# Antibody Fv variants against a Trm112 family protein

The target was a Trm112 family protein, or one domain of it, from Gammaproteobacteria. Its site combined helical and strand surfaces with loops bearing both acidic and basic side chains.

Target sequence: MDPRLLEILCCPITRRPLQELKSEVLDRVNKAIASGKVRNHGGAEIHESLAGALVTTDGDLVYPVRDGVPVLLEEECIHWAAFND

Starting Fv: VH: QVQLQESGPGLVAPSQSLSITCTVSGFSLTDYRVNWVRQPPGKGLEWLGMIRSDDKTHYNSALKSRLSISKDNSKSQVFLKMNSLHTDDTARYYCARSDYYGMAYWGQGTTVTVSS VL: DIVLTQSPASLSASVGETVTITCRASGNIDWQLAWYQQKQGKSPQLLVYYADILDDGVPSRFSGSGSGTQYSLKINSLQPDDFGSYYCQHGSDSSATFGGGTKLEIK

A model of the two together, with the target as the first chain:
Amino acid sequence: MDPRLLEILCCPITRRPLQELKSEVLDRVNKAIASGKVRNHGGAEIHESLAGALVTTDGDLVYPVRDGVPVLLEEECIHWAAFND
Amino acid sequence: QVQLQESGPGLVAPSQSLSITCTVSGFSLTDYRVNWVRQPPGKGLEWLGMIRSDDKTHYNSALKSRLSISKDNSKSQVFLKMNSLHTDDTARYYCARSDYYGMAYWGQGTTVTVSS
Amino acid sequence: DIVLTQSPASLSASVGETVTITCRASGNIDWQLAWYQQKQGKSPQLLVYYADILDDGVPSRFSGSGSGTQYSLKINSLQPDDFGSYYCQHGSDSSATFGGGTKLEIK
């Protein structure tokens, strides 16, 4: 992702800065998604693996990146805890 | 240049209260959570609690009745208060910033001795 | 509450040796484990997070492994700077806990 774009993006809920999820961590997130129990804030089950993601600096909220575009919508975010189940 | 620095009383009598201040720089307390961790002499690390960027607090369940964590975002300070001190509370007290993957930044710690 | 049990509690080794420290969780913590190094008189430093990912700047002779309830930290070809104490840690968005620690001493 373009670093200049990342500098101006913020979480639509908390207004916190966002950072890219490291690739090794993304692999672990995708393992949790494959287990079939991850839900986004809007209540939808997440079944598709993520090609990329952004995370709040406090680490609570994760936003998918689809086709190189961050999906910065409240209903699409995933609470970090959802990946630990 | 993320920095955290603890400041405490040094010596405190049993049954009294402990107050420690963590002063931070290089980041905003509205963006990151801060943990309190202590280490008795010659012993291991014990997590005490944290305050999140949105002011929610969480505590070690064994110590929760005696602990209070608060912060002042404008002063870049986090506060730990512990009541009803015992000599077993003698330790080095640390504050540490968490990123999403762990506690990557620690203060140098401050030693508190609880003795009559 | 999750309890972490580290073993051994202490360990003596020579420079150049390979050592392994273990951490057992009382319940499944599935990759949610970090390792910290603490040198004598210094603050802890993060080494490994999410069980096996090295923090930036950590030498590749350190490696983490494990899943479920069983985790390990391996240090290949020990250097003088590696002696000190090591702690595993599990955390969530509302809690954290440390293992009891392992003191690694020079033989």

All structures and binding effects described here were predicted by computation, not measured. Binder residues are marked VH or VL and numbered sequentially along each chain; unmarked residues belong to the target. Each variant was built on, and compared with, the baseline, the best design up to that point.

## VH D31→Y + VH Y100→K + VL Y50→I

Together, VH D31→Y + VH Y100→K + VL Y50→I were predicted to diminish binding sharply. In the baseline, VH D31 of CDR-H1 had hydrogen-bonded to T57 and D58, VH Y100 of CDR-H3 had covered Q19, L21, V25 and V55, and VL Y50 of CDR-L2 had rested on V25 and W80. The variant could not be placed reliably, so its contacts were unknown, although a lysine plausibly suited that largely nonpolar patch poorly.

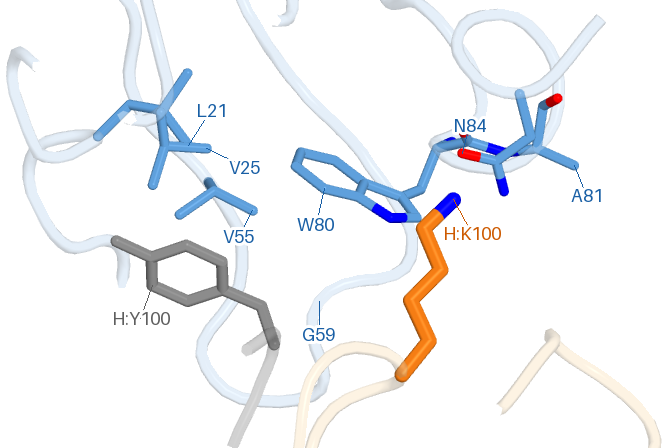
VH Y100→K, overlaid on the baseline pose near L21, V25, V55 and W80, with the old side chain gray, the new one orange and target residues blue. The close-ups each come from a single predicted structure, whose polar contacts are dashed; the description keeps to bonds found in a majority of the models.

## VH R33→I + VH R52→Q

With VH R33→I + VH R52→Q, computed binding stayed about level, and the baseline was retained. The arginines, in CDR-H1 and CDR-H2, gave up their salt bridges to the acidic loop carrying D58 and D60. VH Q52 hydrogen-bonded to R16 instead, and CDR-L1 gained contacts with N84, which may have offset the losses.

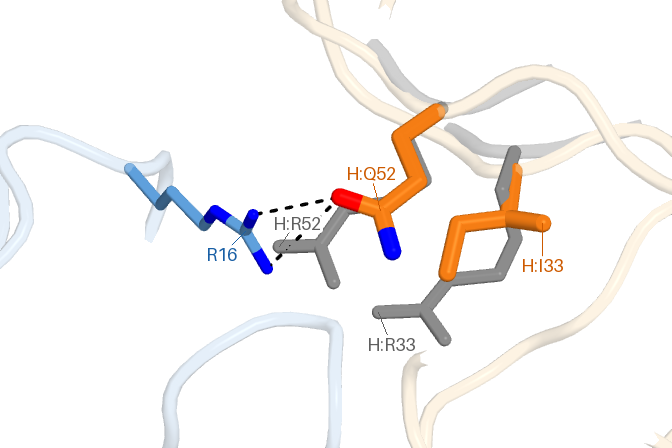
VH R52→Q and VH R33→I with R16, the earlier binder overlaid on the new pose.

## VL D30→A + VL Q32→D

The CDR-L1 variant VL D30→A + VL Q32→D was predicted to bind better and became the baseline. VL A30 lay against N84, where the aspartate had made no lasting contact, while VL D32 lost the glutamine's hydrogen bond and only grazed N84. This exchange did not clearly explain the gain.

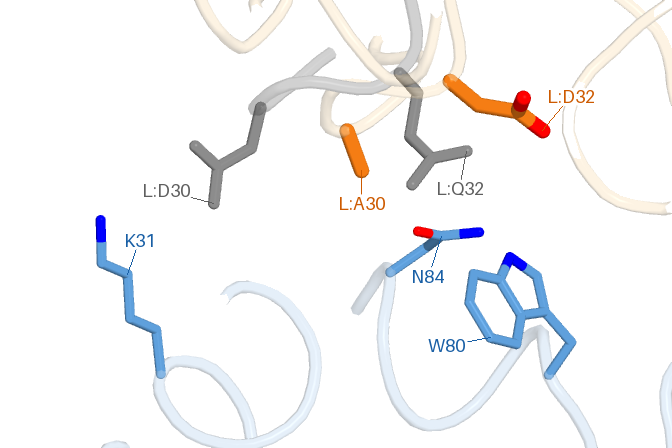
VL Q32→D and VL D30→A near K31, W80 and N84.

## VH Y32→W + VL Y50→R

VH Y32→W + VL Y50→R was expected to be a much weaker binder and was discarded. VH Y32 had rested on T57, while VL Y50 had packed against V25 and W80 and hydrogen-bonded to R28 and W80. No dependable pose emerged. Arginine may have been a poor substitute for a ring lying on nonpolar residues beside the positive R28.

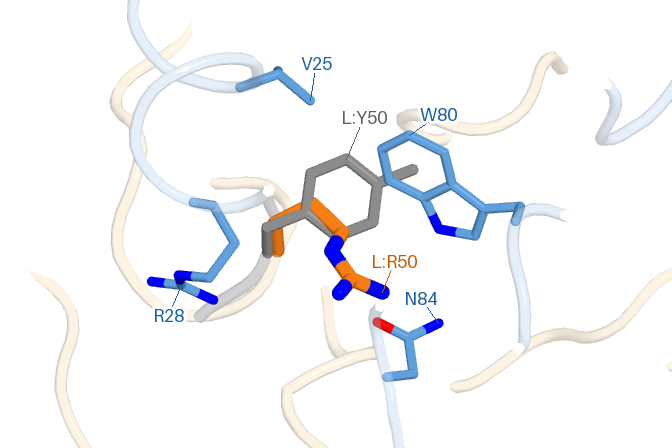
VL Y50→R, overlaid on the baseline pose near V25, R28, W80 and N84.

## VH R33→K + VL A30→E + VL D93→S

For VH R33→K + VL A30→E + VL D93→S, computed binding went up, and all three changes were carried forward. VH K33 still lay against D58 but formed its salt bridge with D60, and VL E30 paired with K37. In CDR-L3, VL D93 had sat near the like-charged D60; the serine touched A81 and A82 and hydrogen-bonded to D85. Relieved repulsion and new polar contacts could both have helped, though no change was tested alone.

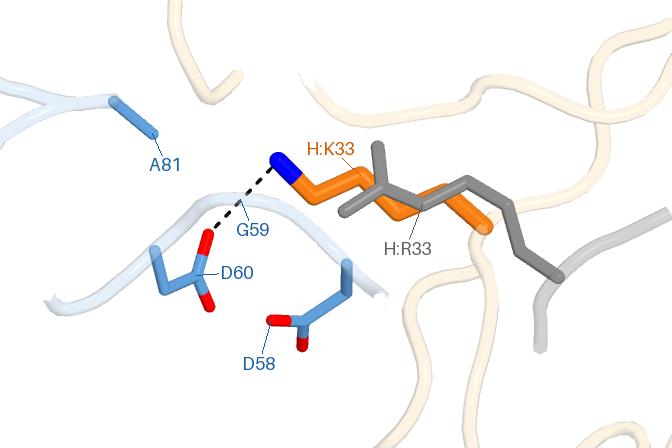
VH R33→K near D58, G59, D60 and A81.

## VH Y100→W + VL Y50→R

The pair VH Y100→W + VL Y50→R was predicted to bind far worse and was set aside. VH W100 covered L21, V25, V55, G59 and W80 but lost the hydrogen bond to the K22 backbone. VL R50 kept only a backbone hydrogen bond to R28, and the salt bridge from VH K33 to D60 disappeared. Broad packing by tryptophan apparently could not make up for these losses.

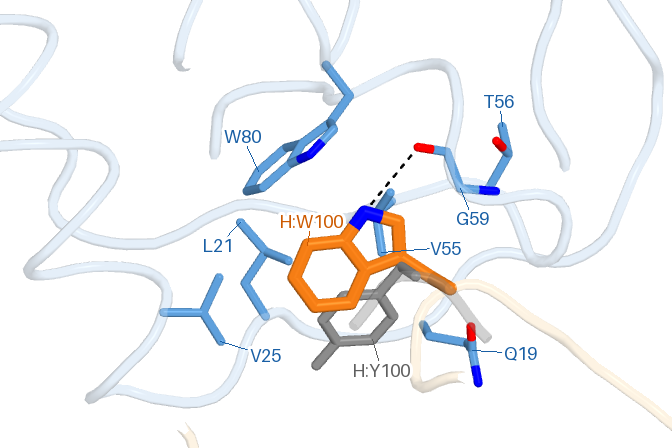
VH Y100→W among Q19, L21, V25, V55 and W80.

## VH K33→F + VH S53→W + VL S92→G

After VH K33→F + VH S53→W + VL S92→G, computed binding went down steeply, leaving the baseline unchanged. VH F33 touched D58 but could not pair with D60. In CDR-H2, VH W53 lay against R16 and D58 without the serine's hydrogen bond to D58, and VL G92 gave up only faint contacts. Two bulky rings may have suited this charged surface poorly; lost charge alone seemed insufficient, since the variant containing VH I33 had held level.

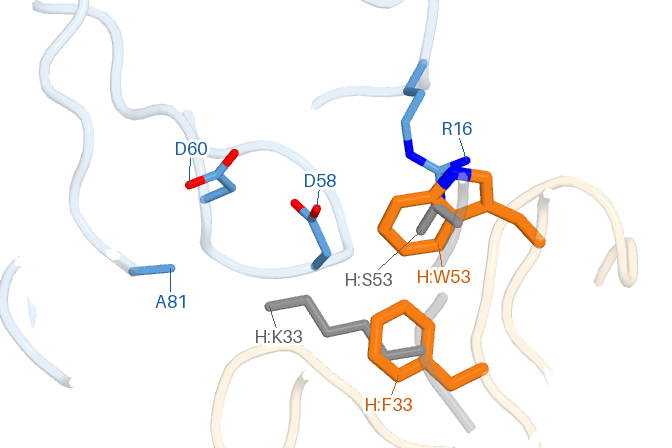
VH S53→W and VH K33→F near R16, D58 and D60.

## VH Y100→N + VL Y49→Q + VL S92→R

VH Y100→N + VL Y49→Q + VL S92→R was predicted to diminish binding greatly and was dropped. VH N100 touched only G59, leaving the tyrosine's patch and the K22 backbone. At framework position VL 49, slight contacts with K22 and V25 vanished, while VL R92 merely brushed W80 and A81. VL I53 also lost V25, so thinner coverage around that residue may have contributed.

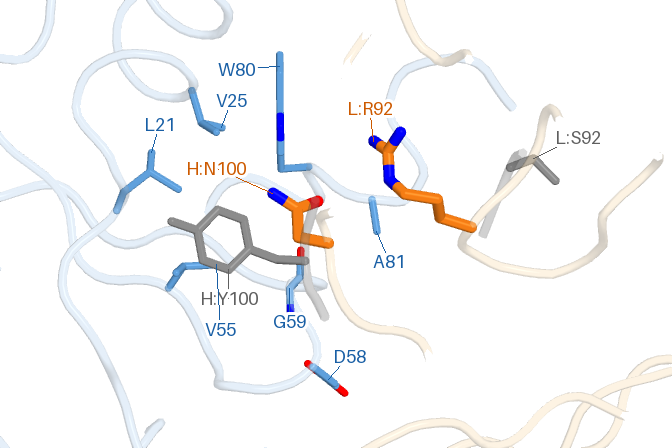
VH Y100→N and VL S92→R near L21, V25, G59, W80 and A81.

## VH T30→A + VH S98→N + VL D32→N

The variant VH T30→A + VH S98→N + VL D32→N was predicted to bind about as well as the baseline and was not adopted. VH A30 preserved the hydrogen bond to R16, which came from the backbone, and VH 98 in CDR-H3 remained off the target. VL N32 gained packing and a hydrogen bond with N84, while VL S93 lost contact with A82.

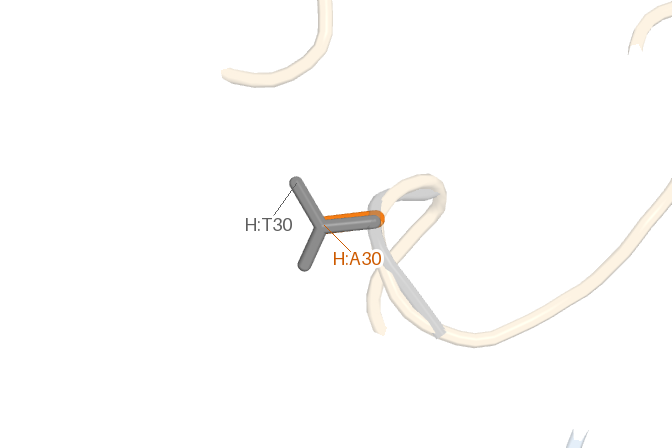
VH T30→A, with no target residue close enough to be drawn.

## VH R52→L + VH S98→L

VH R52→L + VH S98→L was expected to be a stronger binder and became the baseline. Neither leucine made lasting contact with the target, and the salt bridge from VH R52 to D60 was lost. The contacts therefore did not explain the result, though an effect on the binder's own loops was possible.

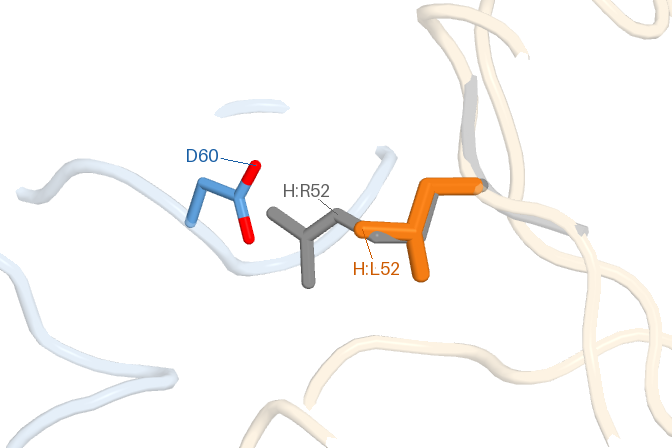
VH R52→L near D60.

## VH Y100→M + VL D55→S

With VH Y100→M + VL D55→S, computed binding was essentially unchanged, so neither change was kept. The flexible, nonpolar VH M100 spread over L21, V25, V55, G59 and W80 but lacked the hydrogen bond to K22. Neighboring VH Y101 gained packing on K22 and V25, perhaps compensating, while VL Y50 lost its packing on W80. In CDR-L2, VL S55 gave up only a marginal contact with K22.

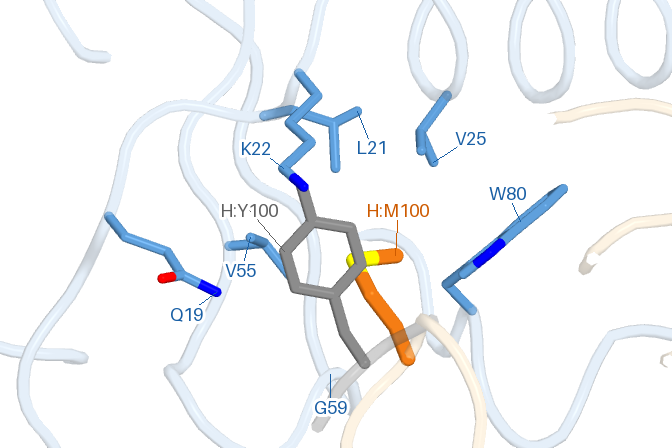
VH Y100→M among L21, K22, V25, V55, G59 and W80.

## VH Y100→V

On its own, VH Y100→V was predicted to boost binding, and it was carried forward. The valine touched only G59, but VH Y101 now packed against K22 and V25 and took over the hydrogen bond to the K22 backbone. The smaller residue seemed to let its neighbor engage the target. That hydrogen bond from VH Y101 had not appeared with lysine, tryptophan, asparagine or methionine at VH 100, although each had come with other changes.

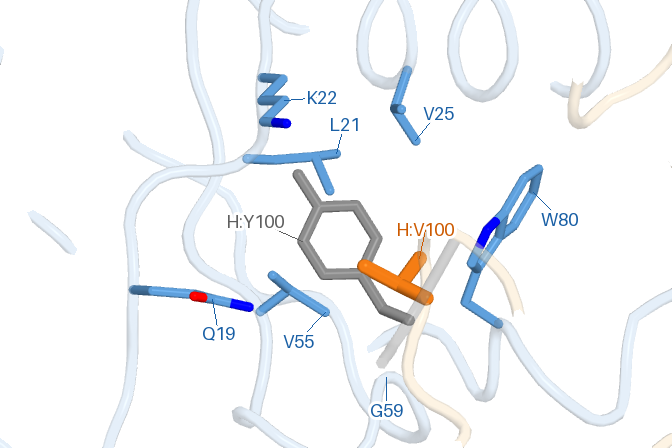
VH Y100→V near L21, K22, V25, V55 and G59.

## VH K33→R + VH V100→Y + VH Y101→F

The combination VH K33→R + VH V100→Y + VH Y101→F was predicted to bind worse and was not kept. VH Y100 regained its earlier contacts, but VH F101, lacking a hydroxyl, made no hydrogen bond and scarcely reached K22. VH R33 still paired with D60, while both it and VH S53 lost packing on D58. This was consistent with VH 101 being the better place for the contacting tyrosine, though the losses at D58 may also have mattered.

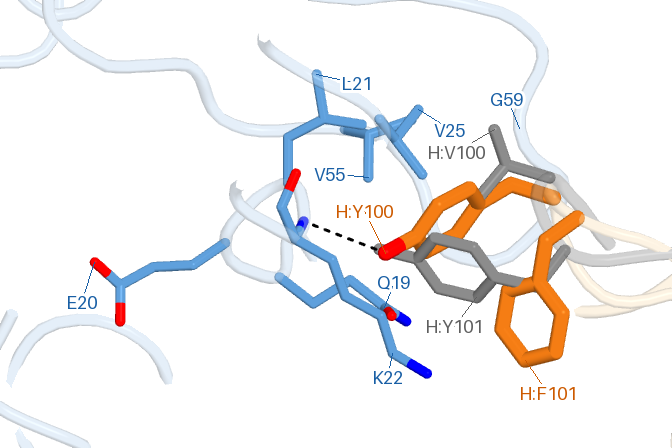
VH V100→Y and VH Y101→F near Q19, L21, K22, V25 and V55.

## VH S53→P + VL S93→Y

For VH S53→P + VL S93→Y, computed binding went down, and the baseline stood. VH P53 kept the packing on R16 and D58 but lost the hydrogen bond to D58. VL Y93 touched D60, A81, A82 and D85 without the serine's hydrogen bonds to D85, although VL S94 gained one. VL W31 also lost W80, F83 and N84. Small hydroxyl side chains seemed better matched to these aspartates.

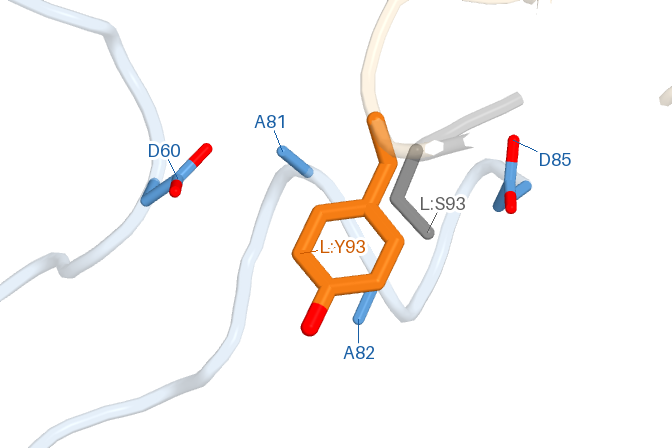
VL S93→Y near D60, A81, A82 and D85.

## VL D56→F

The single change VL D56→F was predicted to diminish binding and was discarded. This CDR-L2 aspartate had formed a salt bridge with K22, whereas the phenylalanine found no stable partner. VL D32 also lost its contacts with N84. Removing the charge pair was the most direct likely cause.

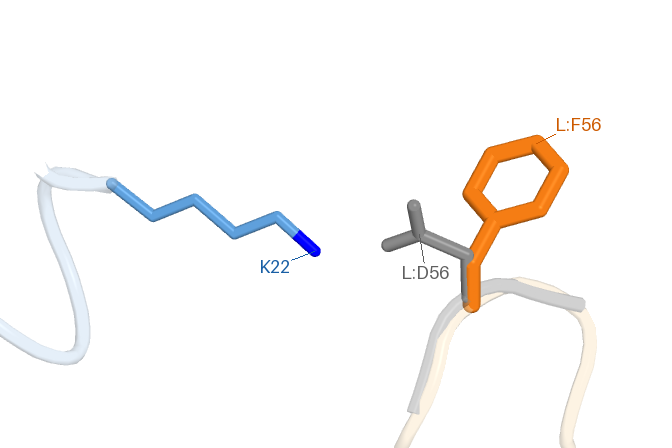
VL D56→F near K22.

## The final design and the target's preferences

The best design was the baseline established by VH Y100→V. It carried VH R33→K + VH R52→L + VH S98→L + VH Y100→V + VL D30→E + VL Q32→D + VL D93→S, had a confidently modelled interface, and was predicted to bind far better than the starting Fv.

Final Fv: VH: QVQLQESGPGLVAPSQSLSITCTVSGFSLTDYKVNWVRQPPGKGLEWLGMILSDDKTHYNSALKSRLSISKDNSKSQVFLKMNSLHTDDTARYYCARLDVYGMAYWGQGTTVTVSS VL: DIVLTQSPASLSASVGETVTITCRASGNIEWDLAWYQQKQGKSPQLLVYYADILDDGVPSRFSGSGSGTQYSLKINSLQPDDFGSYYCQHGSSSSATFGGGTKLEIK

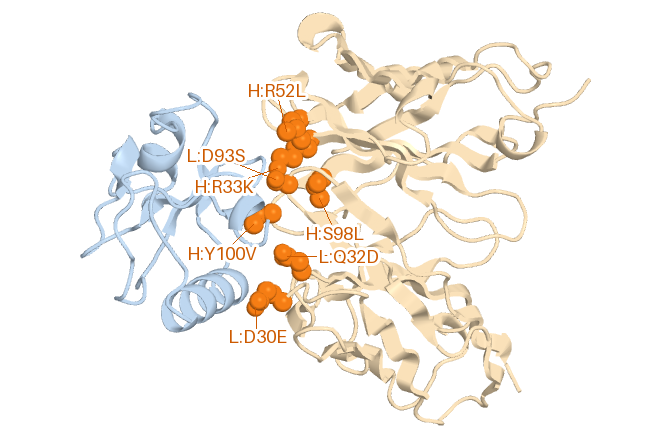
The final complex, with the target pale blue, the binder pale orange and side chains that differ from the start shown as orange spheres.

On the helical face, the predictions favored aromatic packing: VL Y50 on V25, R28 and W80, supported by VL W31 on R28, W80, F83 and N84. In CDR-H3 they favored a compact valine at VH 100 beside a tyrosine at VH 101 that reached K22 and V25. Acidic VL D56 and VL D52 complemented K22 and R28. Around the target's aspartates, the preferred set was VH K33 for D60 and serines at VH 53 and VL 93 for D58 and D85, with the backbone of VH D31 bonding to T57 and D58. Leucines at VH 52 and VH 98 were favored as a pair, for unclear reasons.

The clearest change to avoid was replacing the acid at VL 56 with phenylalanine. On the evidence of combined changes only, the predictions also disfavored replacing VL Y50, putting rings at VH 53 or VL 93, and keeping a negative charge at VL 93 near D60.